The starting design was a 112-residue nanobody that lay against a largely helical patch of its target, a ComF family protein from Oceanospirillaceae, using one face of its framework as well as its three CDR loops. None of the binders described here was made or assayed, so every structure and every effect on binding is a computed prediction.

Target sequence: MICGRCLKKPPAFDNCSAAFAYRFPLDQLIPRIKYRDSPADLGWLAEAMALELRGTSLPDVLIPVPLAPARLRRRGYNQAELLAARLGRHFSIPLDRHSLTKPRDTRHQMALAGAERRRNLKDAFRWEGTSYRHIALVDDVMTTGTTVNVIAALLKKSGIERVDVWVLARTPEPGD

Starting design: EVQLVESGGGLVQAGGSLRLSCVASGINNDDFLQAWYRQPPGNERDWVATIIGERKLYADSVKGRFTVSRDNAKNTLYLQMNSLEPEDTATYYCWDLKYRIWGQGTLVTVSS

Computed backbone of the complex, before any changes:
């Protein structure tokens, strides 16, 4: 779950589900797993995510968090999209790969202060989707949640009622 | 209830070989992620090798010397360790991603 007290204001997304904490031992494994080279690895990872998601309210559509164009061109695939496709088959939920896009690179964002970073990210995403009521954003690792929060705010502004976040791993809360 | 039990550790001379086993009980699963980690004396637990389905991954320090394998009929994960060096001395643990459990560990001591 997301710690609302650690943020200056509540996040725009309604819930975050993570199968694992991004710490030992997974922090040594995930960087070495290449989803494209071994589709069987996605089976196990998606099954672990699905176990955490049992009994939750399922969305109308899964939307993978997009990669920057330069990153997608170098890597040749989007890890979030591969996970979302597997989860969509598991739960019989459609995948929308095209309505949420990241038309520009925000790589220099690391040099920015917090408020400036959020503003830079705010303009980085574009939503051209149809009217959905309940969306789940899918990603592999969530650290601060800043990216998914910016996307969720964009989706809520467009009229989406509920935005959940589904990730394989997230950075643990401070203190444990 | 799911348990992992390692065995096969012991004292071995440098250059020797050992085969570790990790027997999983309480699971009925042919296709899961399992890994070997090791904790040298006075140090943190480090990754050694991982098997995911048919894919095998190794830490650079053991590549070419260690081999991970599985026997699904026996629910057993193996680590074949060849050309052992004193730096391989550690307690070896197996770990399962799906059930998020560790074994109790088995001690390997490599003497020079």
């Amino acid at each position: 779950m997301i710690c609302g007290r650690c943020l200056k204001k509540p996040p725009a997304f309604d819930n975050c589900s993570a199968a694992f904490a991004y710490r030992f031992p997974l922090d040594q494994l995930i960087p070495r797993i290449k989803y494209r080279d071994s589709p069987a690895d996605l089976g196990w990872l998606a099954e672990a995510m699905a176990l955490e998601l049992r009994g939750t309210s399922l969305p109308d559509v899964l939307i993978p968090v997009p990669l920057a164009p330069a990153r997608l061109r170098r890597r040749g695939y989007n890890q979030a999209e591969l996970l979302a496709a597997r989860l969509g088959r598991h739960f019989s939920i459609p995948l929308d790969r095209h309505s949420l896009t990241k038309p520009r690179d925000t790589r220099h964002q690391m040099a920015l202060a917090g408020a400036e970073r959020r503003r830079n990210l705010k303009d980085a995403f574009r939503w051209e989707g149809t009217s959905y009521r309940h969306i789940a954003l899918v990603d592999d690792v969530m650290t601060t949640g800043t990216t998914v929060n910016v996307i969720a705010a964009l989706l809520k502004k467009s009229g989406i009622e509920r935005v959940d976040v589904w990730v394989l791993a997230r950075t643990p809360e401070p203190g444990d | 209830e799911v348990q992992l039990v390692e065995s096969g550790g012991g004292l071995v001379q440098a250059g020797g070989s050992l085969r570790l086993s990790c027997v999983a009980s309480g699971i009925n699963n042919d296709d899961f992620l399992q890994a070997w980690y090791r904790q040298p004396p006075g140090n943190e637990r480090d990754w050694v090798a991982t098997i995911i389905g048919e894919r095998k991954l190794y830490a650079d320090s053991v590549k070419g010397r260690f081999t991970v394998s599985r026997d699904n009929a026996k629910n057993t994960l193996y680590l074949q360790m060849n050309s052992l060096e004193p730096e391989d001395t550690a307690t070896y643990y197996c770990w399962d991603l799906k059930y998020r459990i560790w074994g109790q560990g088995t001690l390997v001591t490599v003497s020079s």

Residues are numbered sequentially along each chain, without an antibody numbering scheme. The binder's framework residues Tyr37, Arg45 and Trp102 gathered around target Phe24, while its Trp47 lay against target Gln28, Leu29 and Arg32. In CDR3, Trp95 covered target Pro25, Leu26 and Leu29, and Lys98 and Arg100 formed salt bridges with target Glu47 and Glu52, respectively. Phe32 of CDR1 rested on target Trp44, and Ile52 of CDR2 met target Ile33 and Asp41.

The first design carried p.Arg100Lys in CDR3. The arginine had lain against target Phe20, hydrogen-bonded to the backbone of Ala19 and paired with Glu52. If lysine was introduced here, binding was predicted to improve, and this design became the running best. Lysine kept the positive charge and all three interactions, so the contacts did not explain the gain.

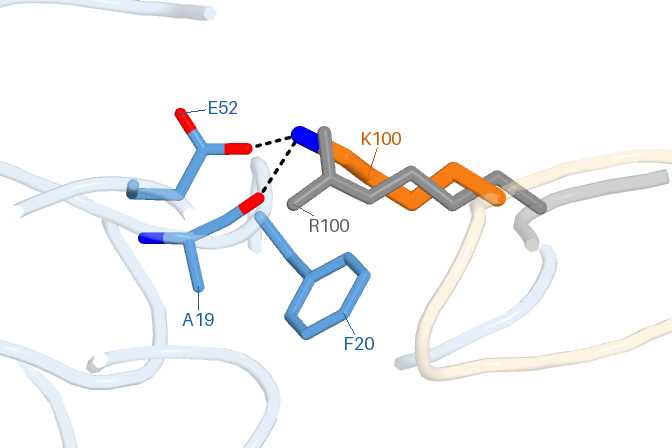
The change p.Arg100Lys, with the old side chain in gray, the new one in orange and target Ala19, Phe20 and Glu52 in blue. These views use one predicted model apiece and draw its polar contacts as dashes; only those that persist from model to model count as bonds in the text.

The next design combined p.Asp31Tyr in CDR1 with p.Lys100Leu. Binder Asp31 had touched target Trp44 and hydrogen-bonded to it through its own backbone, while Lys100 had engaged target Ala19, Phe20 and Glu52. Introducing the pair gave a steep decline in predicted binding, and the binder could not be placed reliably. Leucine's nonpolar side chain or tyrosine's bulk may have been responsible, but their effects could not be separated.

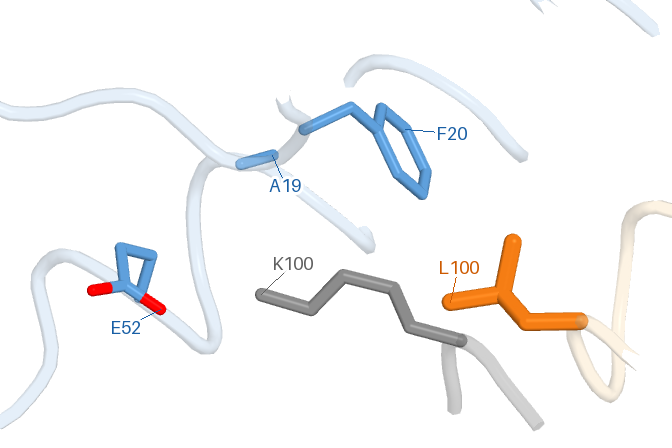
The change p.Lys100Leu beside target Ala19, Phe20 and Glu52.

Another design joined p.Tyr58Lys in CDR2 to p.Lys100Gly. Binder Tyr58 had only grazed target Arg32, whereas Lys100 had held its contacts around target Phe20. Given these changes, the expected binding was greatly diminished, with no dependable arrangement of the complex. Glycine may have loosened CDR3, or the new lysine may have been repelled by the target's arginine.

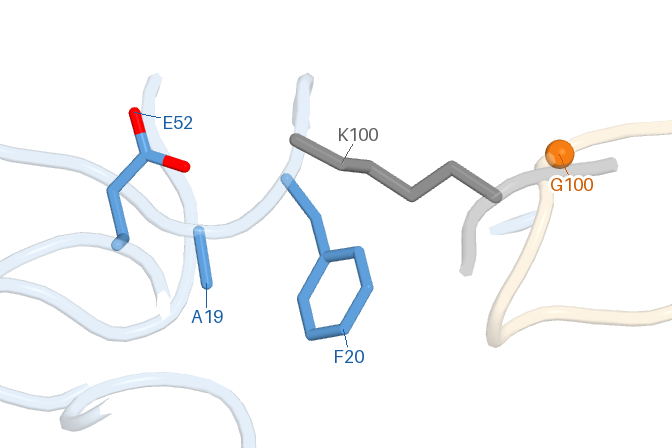
The change p.Lys100Gly, shown with target Ala19, Phe20 and Glu52.

The change p.Thr50Val replaced a hydroxyl with a methyl group at a CDR2 position that had rested on target Leu29. When valine was introduced, predicted binding weakened. The binder shifted, and the valine only brushed that leucine. A more hydrophobic side chain might seem a natural partner for leucine, but the altered fit apparently outweighed any such benefit.

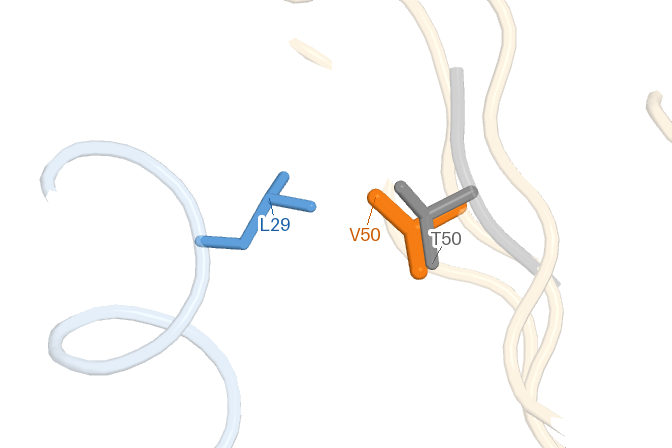
The change p.Thr50Val next to target Leu29.

Also in CDR2, p.Arg55Lys replaced an arginine that had lain against target Ser38 and Asp41, hydrogen-bonding to the first and forming a salt bridge with the second. The exchange brought a large decline in computed binding and left the binder's position uncertain. Since the charge was preserved, the site probably depended on arginine's longer reach or its flat guanidinium group, which can donate several hydrogen bonds.

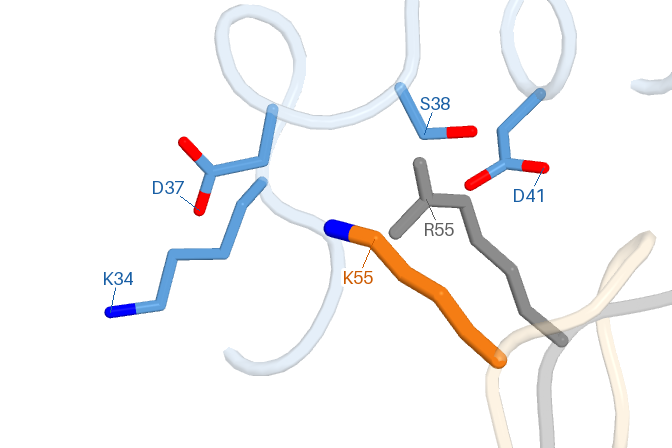
The change p.Arg55Lys among target Lys34, Asp37, Ser38 and Asp41.

With p.Arg55Tyr, an aromatic ring replaced the same partner of target Ser38 and Asp41. Given tyrosine, binding was expected to be much poorer, and no trustworthy complex emerged. Tyrosine is flat and can donate a hydrogen bond, but it is uncharged, which suggested that arginine's shape and charge were needed together.

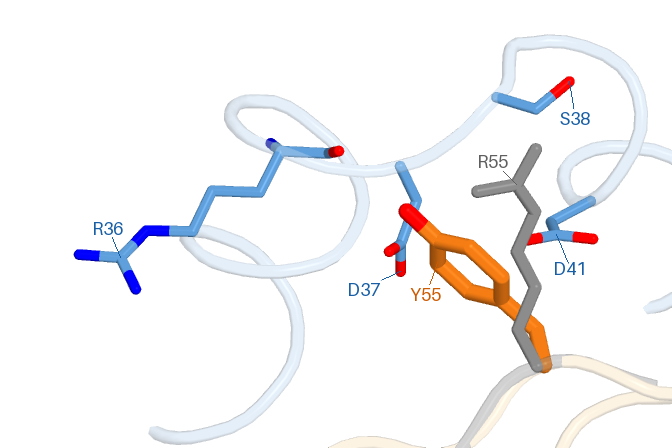
The p.Arg55Tyr variant laid onto the earlier design's pose, with target Arg36, Asp37, Ser38 and Asp41.

The changes p.Phe32Trp in CDR1 and p.Leu57Phe in CDR2 enlarged two side chains. In the running best, binder Phe32 had made only glancing contact with target Trp44 and Glu47, as had binder Leu57 with target Arg32. If both were introduced, binding was predicted to weaken sharply. The binder found no well-defined position, perhaps because light contact had not meant room for a larger residue at one or both sites.

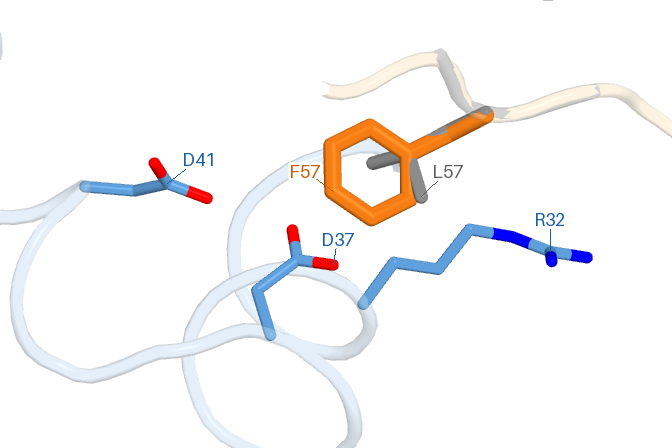
The change p.Leu57Phe, with the variant superposed on the earlier design's pose near target Arg32, Asp37 and Asp41.

The change p.Asp31Lys reversed the charge of the CDR1 residue that had leaned on target Trp44 and bonded to it through the backbone. Introducing it produced essentially no shift in predicted binding, and the running best still carried p.Arg100Lys alone. The new lysine just reached target Trp44, and binder Arg55 ceased to pack against target Ser38. A negative charge at binder position 31 therefore seemed dispensable.

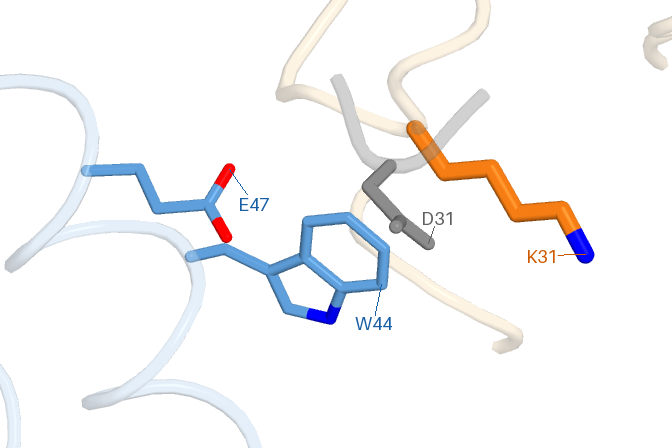
The change p.Asp31Lys near target Trp44 and Glu47.

Two CDR3 changes came together in p.Leu97Gly and p.Lys100Gln. The leucine had nestled against target Phe20, Leu26 and Leu45, and the lysine had engaged target Ala19, Phe20 and Glu52. Given this pair, the expected binding was improved, and both changes passed into the running best.

Binder Gly97 scarcely met target Phe20, while Gln100 stayed against that ring without the salt bridge or backbone hydrogen bond. Elsewhere, binder Tyr37 moved its hydrogen bond from target Pro25 to Gln28, which binder Trp47 released. The binder's Phe32 gained contact with target Ala48, and its Leu57 with target Arg32. A smaller, more flexible CDR3 may have let the whole face settle differently, although neither change could be credited alone.

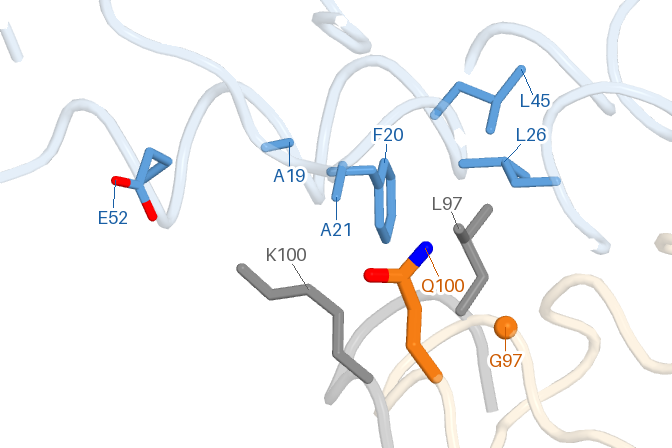
The changes p.Leu97Gly and p.Lys100Gln, with target Ala19, Phe20, Ala21, Leu26, Leu45 and Glu52.

The following design added p.Asp31Asn in CDR1 and p.Lys98Arg in CDR3. Binder Asp31 had rested on target Trp44, and Lys98 by now only skimmed target Phe20. With both introduced, predicted binding improved greatly, making this the running best.

Binder Arg98 lay against target Trp44 and Ala48, while Asn31 had no lasting contact. Binder Asp30 gained packing and a hydrogen bond with target Trp44, and binder Phe32 left target Ala48 for Ala40, though binder Leu33 lost target Leu29 and Ile33. Arginine packs well against aromatic rings, and fuller enclosure of the target's tryptophan was a plausible source of the pair's advantage.

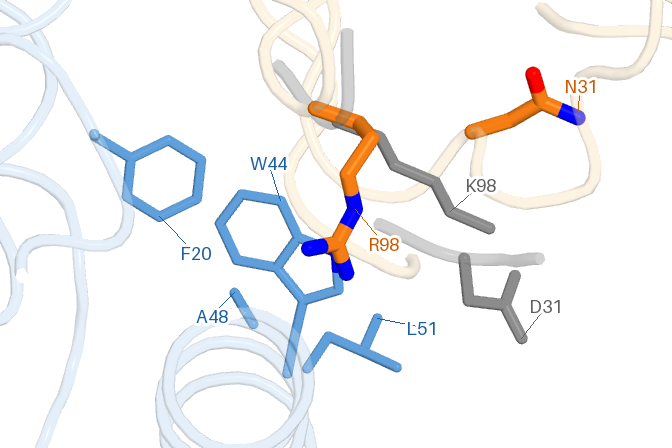
The changes p.Asp31Asn and p.Lys98Arg, with target Phe20, Trp44, Ala48 and Leu51.

On this background, p.Arg55Lys was tried again. The arginine now paired with target Asp41, hydrogen-bonded to the backbone of target Arg32 and lay against the like-charged target Lys34. Introducing lysine gave a decline in modelled binding. It hydrogen-bonded to target Ser38 but made no salt bridge, and binder Asp30 lost its bond to target Trp44. Lysine apparently could not reproduce arginine's arrangement of polar contacts.

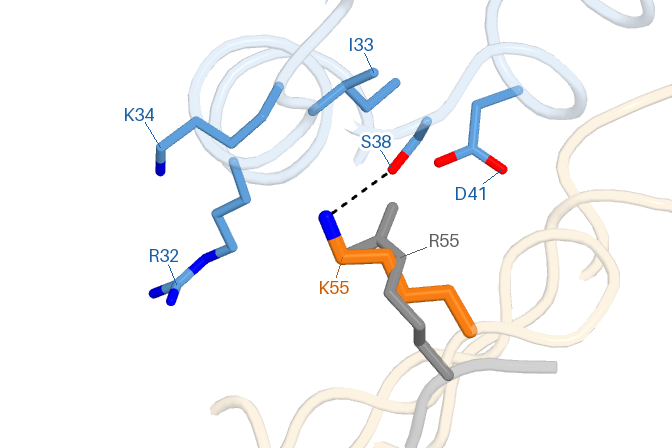
The change p.Arg55Lys, with target Arg32, Ile33, Lys34, Ser38 and Asp41.

In CDR1, p.Leu33Phe enlarged a residue that had been resting on target Trp44. Given phenylalanine, the expected binding was diminished. The ring reached a hydrophobic cluster of target Phe20, Leu26, Leu29 and Ile33, but binder Asp30 let go of target Trp44 and binder Phe32 left target Ala40. The added nonpolar contact seemed not to repay the disturbance to CDR1.

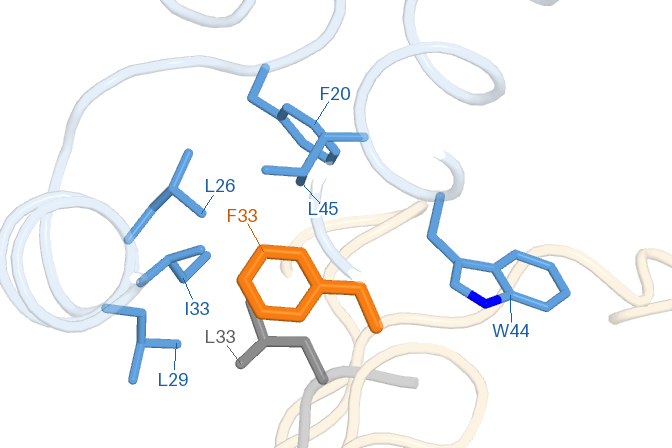
The change p.Leu33Phe amid target Phe20, Leu26, Leu29, Ile33, Trp44 and Leu45.

The pair p.Phe32Met and p.Gly97Leu removed a ring from CDR1 and restored the original leucine to CDR3. Binder Phe32 had covered target Ala40, Asp41 and Trp44, while Gly97 had hardly reached target Phe20. If both were introduced, binding was predicted to weaken. The leucine regained target Phe20 and Leu26, but the methionine merely grazed target Ala48, and binder Asp30 and Leu33 both lost target Trp44. Losses in CDR1 probably outweighed the recovered packing.

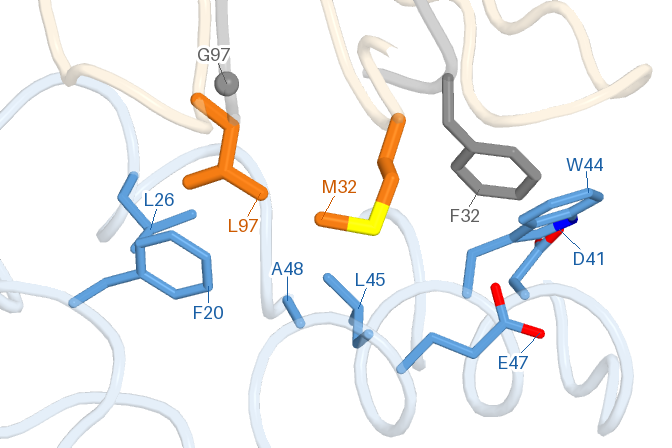
The changes p.Phe32Met and p.Gly97Leu, with target residues including Phe20, Leu26, Trp44 and Ala48.

Two arginines became lysines in p.Arg55Lys and p.Arg98Lys. The first had engaged target Arg32, Lys34 and Asp41, and the second target Trp44 and Ala48. Making both exchanges brought a large fall in predicted binding. Binder Lys55 kept the salt bridge to target Asp41 and bonded to the backbone of target Arg36, but Lys98 only brushed target Phe20, and binder Asp30 lost target Trp44. The fall exceeded that for p.Arg55Lys alone on this background, suggesting that Arg98 supplied more than charge.

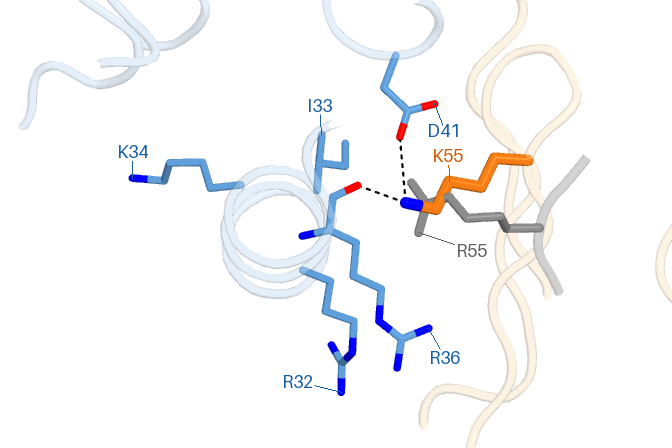
The change p.Arg55Lys beside target Arg32, Ile33, Lys34, Arg36 and Asp41.

The change p.Phe32Val put a short, branched side chain where the binder's ring had spanned target Ala40, Asp41 and Trp44. Given valine, weaker binding was expected. Of those partners it retained only the tryptophan, and the binder shifted, bringing its Glu54 onto that residue as its Asp30 and Leu33 came away. The phenyl ring had probably helped to hold CDR1 in register.

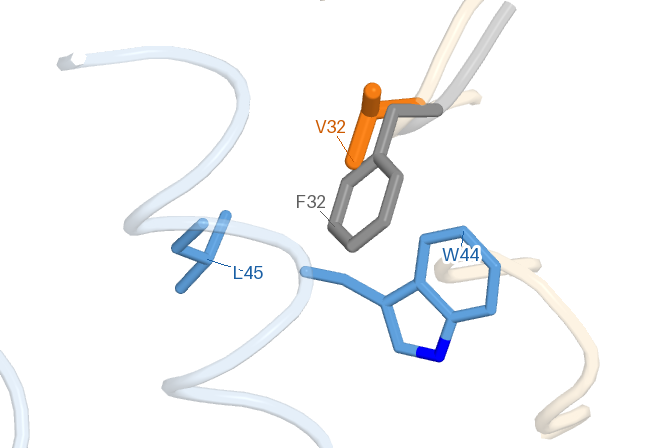
The change p.Phe32Val near target Trp44 and Leu45, with the old binder laid onto the new pose.

In CDR3, p.Trp95Met was paired with p.Arg98Tyr. Binder Trp95 had covered target Pro25, Leu26 and Leu29, and binder Arg98 had lain against target Trp44 and Ala48. If both were introduced, binding was predicted to weaken greatly, and the complex could not be modelled with any certainty. Methionine may have been too slender to replace the broad indole, or tyrosine too rigid to follow arginine's path, but neither was tested alone.

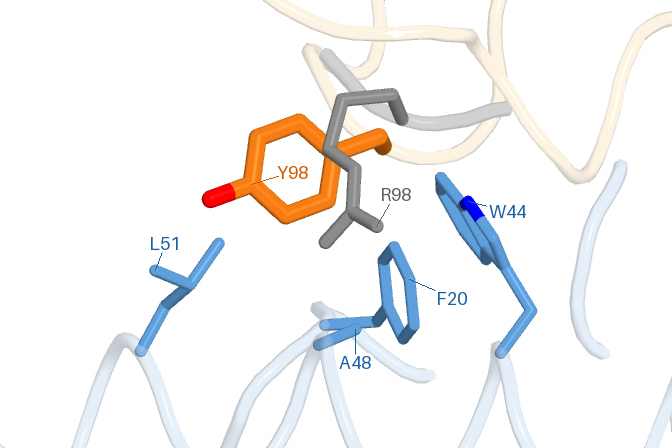
The change p.Arg98Tyr, with target Phe20, Trp44, Ala48 and Leu51.

The changes p.Asn28Thr and p.Phe32Arg both fell in CDR1. Binder Asn28 had made no persistent contact, whereas Phe32 had lain across target Ala40, Asp41 and Trp44. Introducing them gave a decline in computed binding. The threonine likewise found no steady partner, the new arginine touched only target Trp44, and binder Ile52 and Arg55 lost their contacts with target Arg32. Loss of the ring may have mattered, though this design did not isolate it.

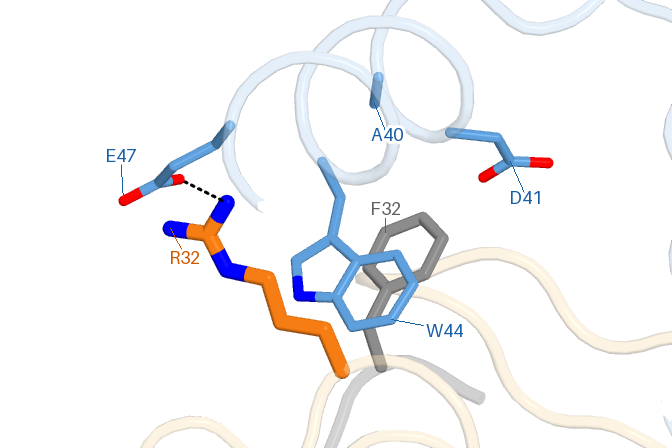
The change p.Phe32Arg beside target Ala40, Asp41, Trp44 and Glu47.

The best design overall was the one completed by p.Asp31Asn and p.Lys98Arg. Relative to the starting design it also carried p.Leu97Gly and p.Arg100Gln, and its predicted binding was far better, with a confidently modelled interface.

Final design: EVQLVESGGGLVQAGGSLRLSCVASGINNDNFLQAWYRQPPGNERDWVATIIGERKLYADSVKGRFTVSRDNAKNTLYLQMNSLEPEDTATYYCWDGRYQIWGQGTLVTVSS

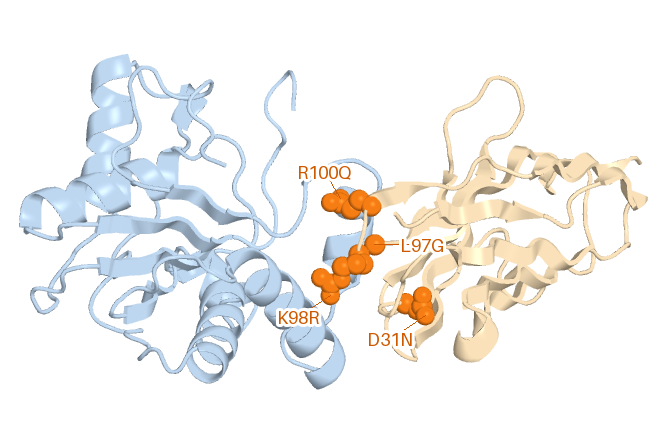
The whole final complex, with the target in pale blue, the binder in pale orange and the side chains that differ from the start as orange spheres.

The predictions favored a binder that covered the target's nonpolar patch with aromatic side chains. Binder Tyr37 and Trp102 lay on target Phe24 and Pro25, and binder Trp95 on target Pro25, Leu26 and Leu29. They also favored surrounding target Trp44, using a hydrogen bond from binder Asp30, a phenyl ring at position 32, leucine at 33 and arginine at 98. Binder position 55 was best served by arginine, paired with target Asp41. Near target Phe20, glycine at 97 with glutamine at 100 did well despite giving up a salt bridge, and binder position 31 needed no negative charge.

The same predictions disfavored treating lysine as an equivalent of arginine at binder positions 55 and 98, putting tyrosine at 55, and adding hydrophobicity through valine at 50 or phenylalanine at 33. Every design that replaced binder Phe32 also fared worse, although only valine was tried alone. New nonpolar contact did not appear worthwhile when it drew CDR1 away from target Trp44.